# Shaping a minibinder for a bacterial DUF5615 protein

A phenylalanine on a loop marks this site on the target, a bacterial DUF5615 domain-containing protein. Around it lie other aromatic rings, several arginines and an acidic helix, faced by two helices of a 65-residue minibinder. Every structure and outcome here is a prediction, with no binding measurement behind it.

Target sequence: MRFVLDEDVDAKAVGSLLRRRGHECWSIVEAGLGGSDDDEVAIYADDRGAVLITHDAEATRRRRRFTFGRHVFLRCHQLDAVALLERHLDELVRFVELRGVGVYEVARAGVSYRPPRWETD

Starting binder: GKKVPITVEHDGYTKTVEVEPKNTLKNKLAIAELFKFLDSLLESGIASDEEVDRNVKQLKEFLQQ

Each step makes substitutions in the current lead, the best design so far, and is compared with it.

## The aromatic patch

What happens when binder phenylalanine 35 goes to tyrosine? The original ring, on helix 1, rests against the target's Phe66 and Phe68. The substitution is predicted to boost binding and is carried forward. Tyrosine keeps the same partners, so the contacts do not explain the gain, though its hydroxyl may suit a partly exposed position.

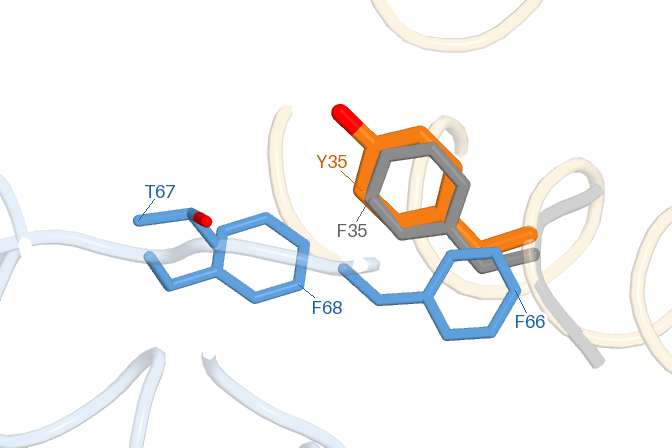
Phenylalanine 35 to tyrosine beside Phe66, Thr67 and Phe68, with the old side chain gray, the new one orange and target residues blue. These views use one predicted model apiece and draw its polar contacts as dashes; the text counts only contacts that most of the models share.

What about valine 56 to alanine, on helix 2? The valine touches target Phe66 and Trp118. Predicted affinity holds steady, and the lead stays. Alanine reaches Phe66 but not Trp118, suggesting that the latter contact is dispensable here.

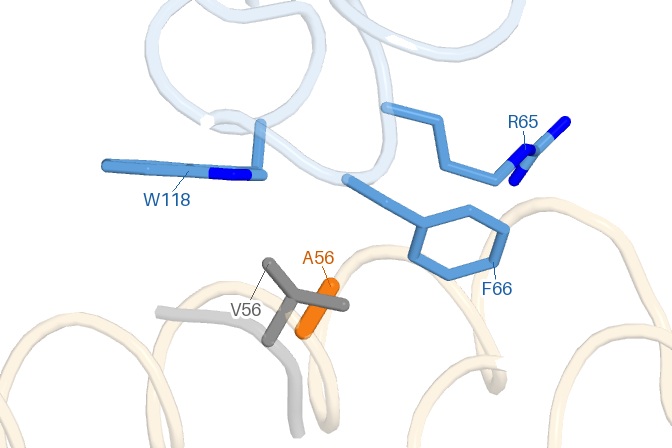
Valine 56 to alanine, with target Arg65, Phe66 and Trp118.

How do isoleucine 6 to valine and lysine 60 to histidine fare together? Binder Ile6 sits on a strand with no lasting target contact, while Lys60 lies against target Trp118. Predicted affinity rises sharply, and both substitutions enter the lead. His60 meets Val101 as well as Trp118, and elsewhere binder Thr24 gains a hydrogen bond to target Asp47. A ring fitting beside the tryptophan is a plausible cause, but Val6, though it makes no steady contact, may contribute.

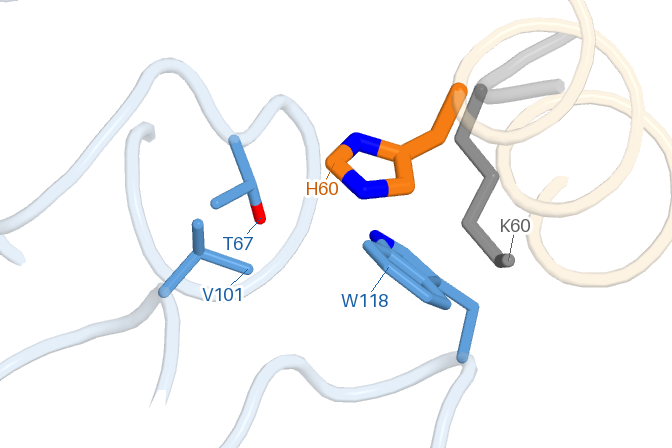
Lysine 60 to histidine, with target Thr67, Val101 and Trp118.

## Between the acidic helix and the phenylalanine loop

What comes of pairing leucine 29 to phenylalanine with valine 56 to alanine? The leucine contacts target Ile43, and the valine Phe66 and Trp118. The pair scores level with the current lead and is not kept. Phe29 adds target Glu40 while Ala56 gives up Trp118, with no evident net effect.

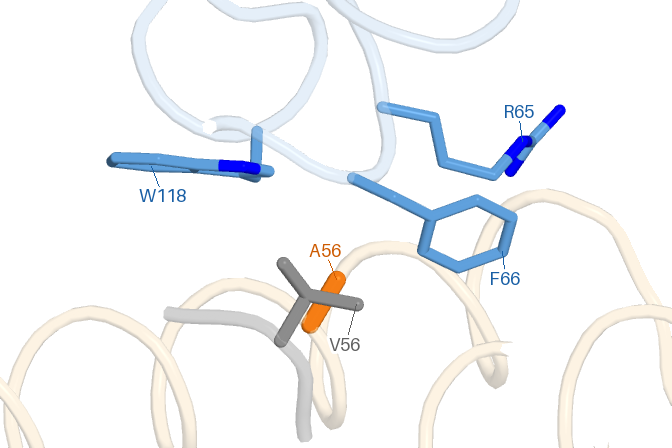
Valine 56 to alanine in the paired design, near target Arg65, Phe66 and Trp118.

How does tyrosine 35 to glutamine compare? The tyrosine lies across target Phe66 and Phe68. This design scores far below the lead. Glutamine still reaches those rings, but a flexible, polar amide probably covers them less well than a flat aromatic face does.

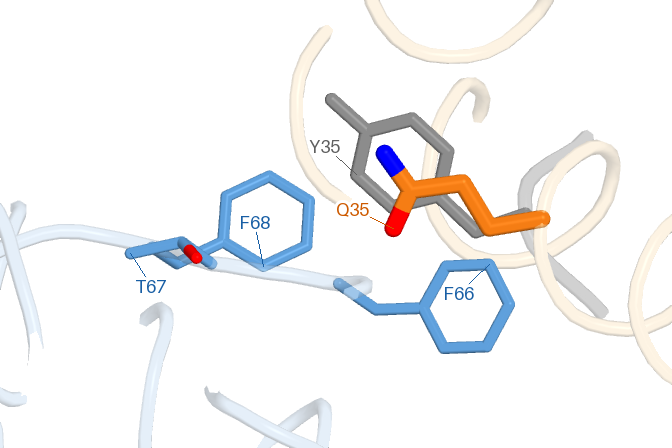
Tyrosine 35 to glutamine, with target Phe66, Thr67 and Phe68.

What if lysine 22 to serine accompanies leucine 29 to phenylalanine? Binder Lys22, in a loop, has no regular partner, and Leu29 touches target Ile43. Predicted affinity barely moves, so neither is adopted. The serine also stays clear of the target, and the ring again extends to Glu40, an acid with little to offer it.

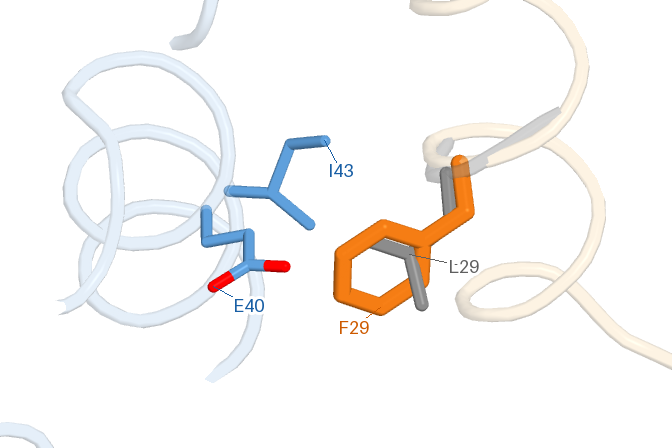
Leucine 29 to phenylalanine, with target Glu40 and Ile43.

What follows from lysine 28 to arginine plus tyrosine 35 to glutamine? Binder Lys28 runs along target Ile43 and Phe68 and forms salt bridges with Asp46 and Asp47, while Tyr35 covers Phe66 and Phe68. Predicted affinity falls steeply. Arginine retains Ile43 and Asp46 but loses Asp47, and neither new residue reaches Phe68. Glutamine was very costly alone, so arginine's share is unknown.

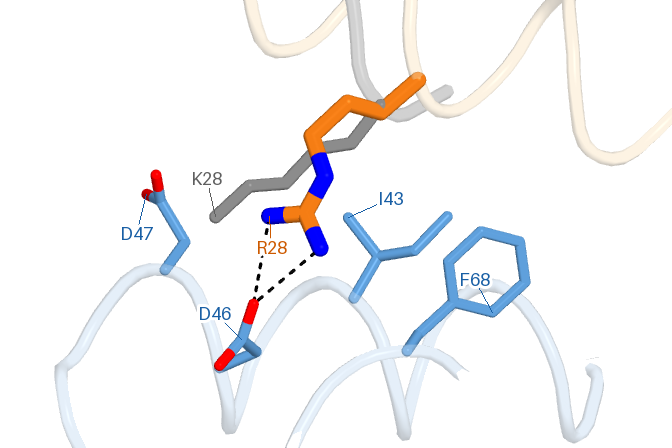
Lysine 28 to arginine, with target Ile43, Asp46, Asp47 and Phe68.

And lysine 28 to phenylalanine with histidine 60 to isoleucine? The lysine pairs with target Asp46 and Asp47, and the histidine sits against Val101 and Trp118. The combination is predicted to diminish binding greatly. Phe28 touches Ile43 and Asp47 but cannot form salt bridges, and Ile60 keeps only Trp118. Either loss could be responsible.

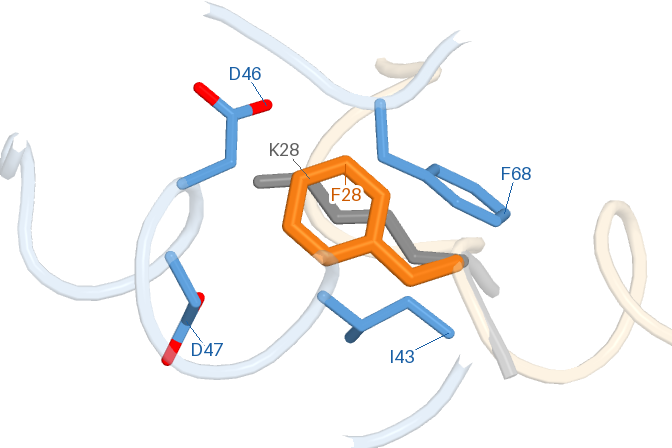
Lysine 28 to phenylalanine, with target Ile43, Asp46, Asp47 and Phe68.

## Around the target's Arg65 and Ile43

What do leucine 38 to phenylalanine and aspartate 49 to proline do? Binder Leu38 only grazes target Phe66, whereas Asp49 holds Arg65 through packing, a salt bridge and a backbone hydrogen bond. The design scores below the lead. Phe38 now settles against Phe66, but proline, lacking both a charge and a backbone NH, hardly meets Arg65. That loss may outweigh the new packing, although neither substitution is tested alone.

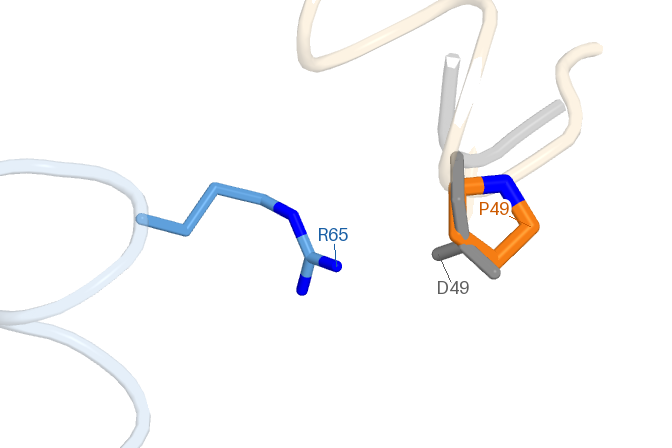
Aspartate 49 to proline beside target Arg65, with the old binder overlaid on the new pose.

What does leucine 29 to phenylalanine do by itself? The leucine's partner is target Ile43. The design scores about even with the lead, which stands. The ring touches Glu40 as well as Ile43, so either hydrophobic residue seems adequate. Binder Thr24 loses its hydrogen bond to target Asp47, which suggests that this bond is not essential.

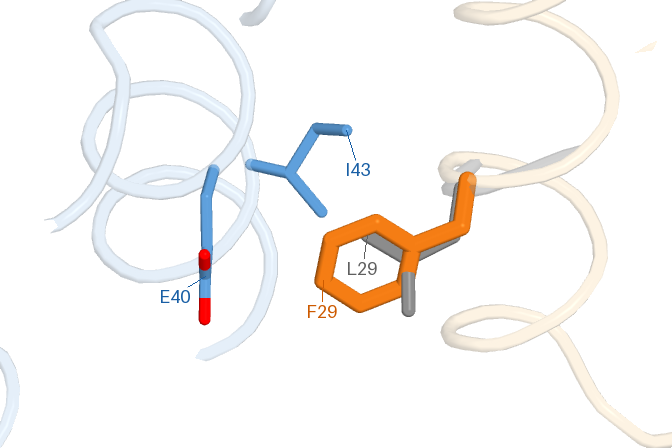
Leucine 29 to phenylalanine alone, with target Glu40 and Ile43.

Does serine 40 to lysine make a difference? This helix 1 serine has no steady contact with the target. Predicted affinity is essentially unchanged, and serine stays. The lysine finds no partner either, which probably leaves its charge with little to do.

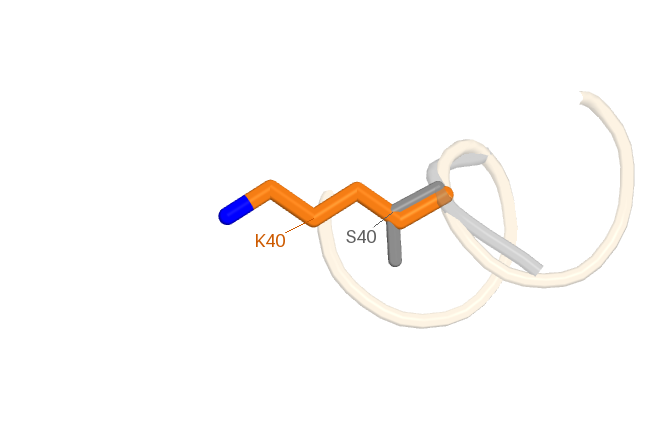
Serine 40 to lysine, with no target residue close enough to draw.

## Phe66 and the rim of the site

How does the binder take tyrosine 35 to phenylalanine together with valine 52 to serine? Both original residues touch target Phe66, and the tyrosine also meets Phe68. Predicted affinity falls a long way. Phe35 keeps the same partners, while Ser52 leaves Phe66 and hydrogen-bonds to Arg65. Phenylalanine already scored below tyrosine, and exchanging nonpolar packing for an exposed polar bond may add to the cost.

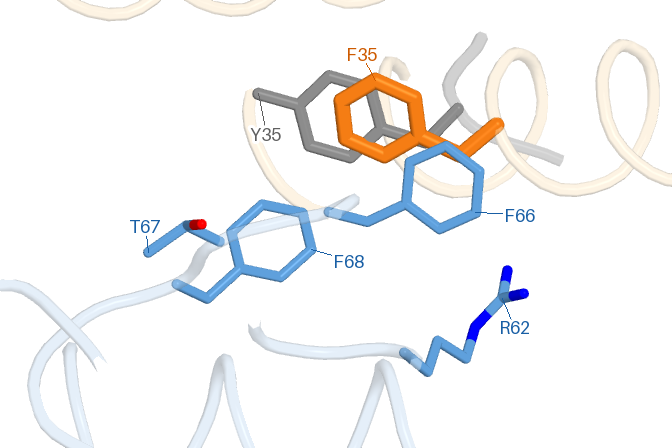
Tyrosine 35 to phenylalanine, with target Arg62, Phe66, Thr67 and Phe68.

What of leucine 25 to arginine with valine 52 to glutamate? The leucine leans on target Asp47 and the valine on Phe66. The result scores far below the lead. The model cannot place this binder reliably, so no new contacts can be read. A charge beside Phe66 may be unfavorable, but the arginine could also be at fault.

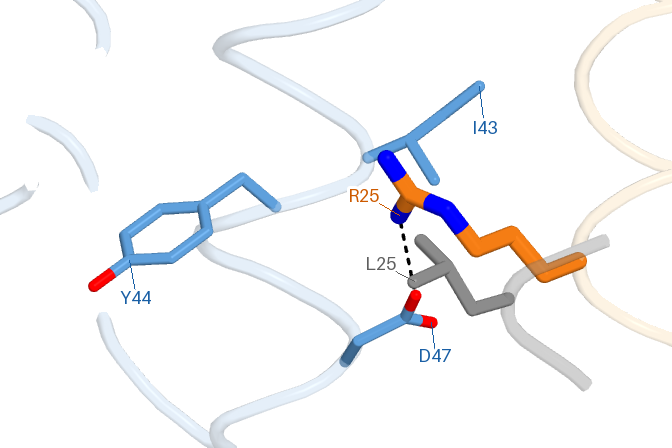
Leucine 25 to arginine in an uncertain pose, near target Ile43, Tyr44 and Asp47.

How does valine 56 to alanine fare alone, now that the binder carries His60? The valine still spans target Phe66 and Trp118. Predicted affinity stays about where it was, and valine remains. As before, alanine keeps only Phe66, so a small side chain appears sufficient.

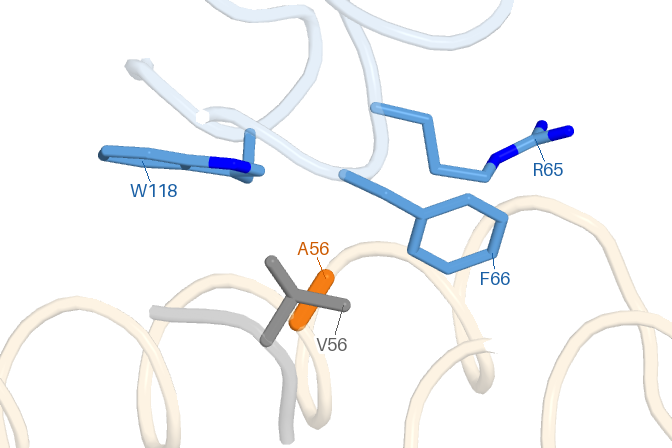
Valine 56 to alanine, shown with target Arg65, Phe66 and Trp118.

## The binder's outer surface

What is the effect of lysine 26 to alanine? This helix 1 lysine makes no lasting target contact. The substitution is predicted to leave binding much the same and is not kept. Alanine makes none either, so this charge seems unimportant to the interface.

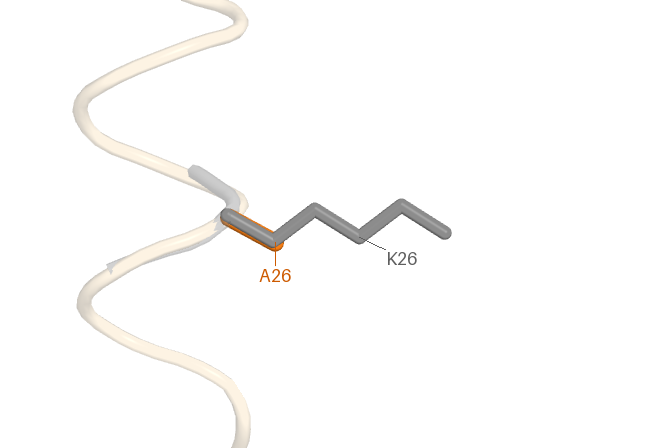
Lysine 26 to alanine, with no target residue near enough to show.

And tyrosine 13 to histidine? The tyrosine, on the binder's second strand, has no regular target partner. The design scores alongside the lead without replacing it. Histidine likewise stays off the target, which probably explains the indifference.

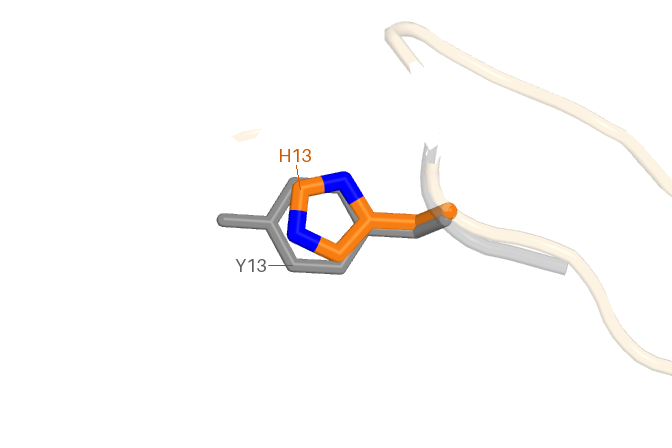
Tyrosine 13 to histidine, with no target residue within drawing range.

## The charged contacts

What results from aspartate 39 to alanine with histidine 60 to lysine? The binder's Asp39 forms a salt bridge with target Arg62 and touches Phe66, while His60 contacts Val101 and Trp118. Predicted affinity falls heavily. Alanine keeps Phe66 but loses Arg62, and lysine keeps Trp118 but loses Val101. This fits a preference for histidine at 60, though the missing salt bridge could also account for it.

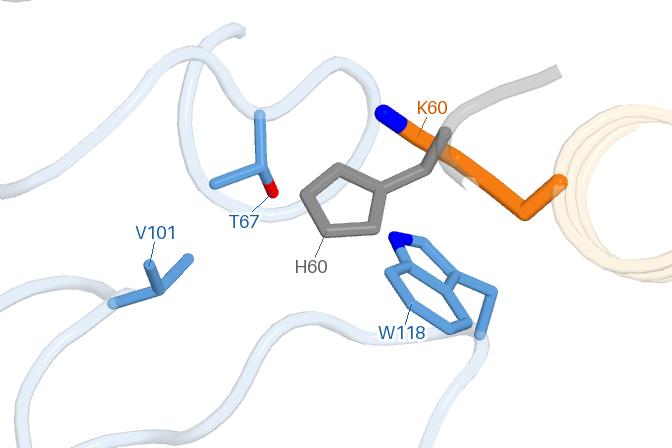
Histidine 60 to lysine, with target Thr67, Val101 and Trp118.

What happens with lysine 28 to glutamate? The lysine lies over target Ile43 and Phe68, its charge paired with Asp46 and Asp47. The substitution is predicted to diminish binding severely. Glutamate preserves the packing but loses the salt bridges and brings a negative charge close to Asp46. Since nothing else is substituted, charge is the likely cause.

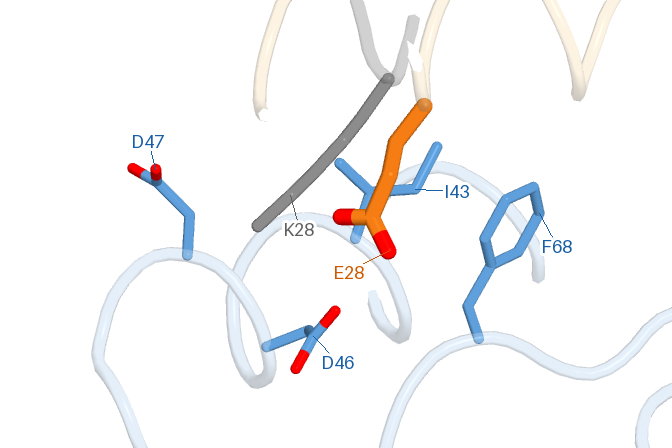
Lysine 28 to glutamate, with target Ile43, Asp46, Asp47 and Phe68.

## What the target wants

The best design carries isoleucine 6 to valine, phenylalanine 35 to tyrosine and lysine 60 to histidine. It scores far above the starting binder, with a confidently predicted interface.

Final binder: GKKVPVTVEHDGYTKTVEVEPKNTLKNKLAIAELYKFLDSLLESGIASDEEVDRNVKQLHEFLQQ

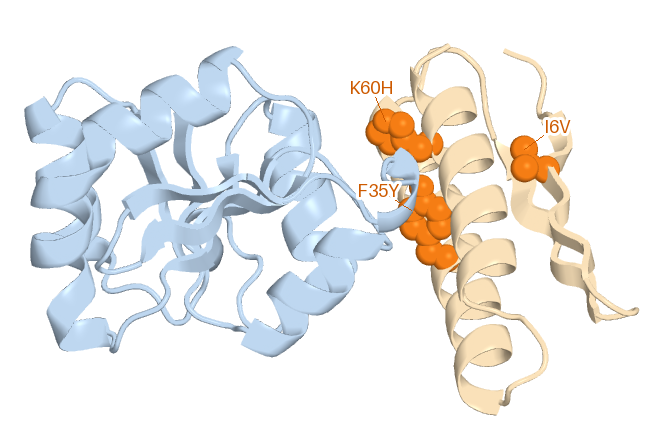
The final complex, with the target pale blue, the binder pale orange and the side chains that differ from the start as orange spheres.

The clearest preferences in the predictions are for an aromatic ring at binder position 35, best as tyrosine, over target Phe66 and Phe68, and for lysine at 28, facing Asp46 and Asp47. On evidence from paired substitutions, they also favor histidine at 60 beside Val101 and Trp118, nonpolar valine at 52 against Phe66, and aspartates at 39 and 49 opposite Arg62 and Arg65.

Binder position 29 accepts leucine or phenylalanine, and 56 valine or alanine. The substitutions tried at 13, 22, 26 and 40 make little difference. The predictions argue against glutamine at 35 and an acid at 28 and, less certainly, against polar residues at 52 or proline at 49.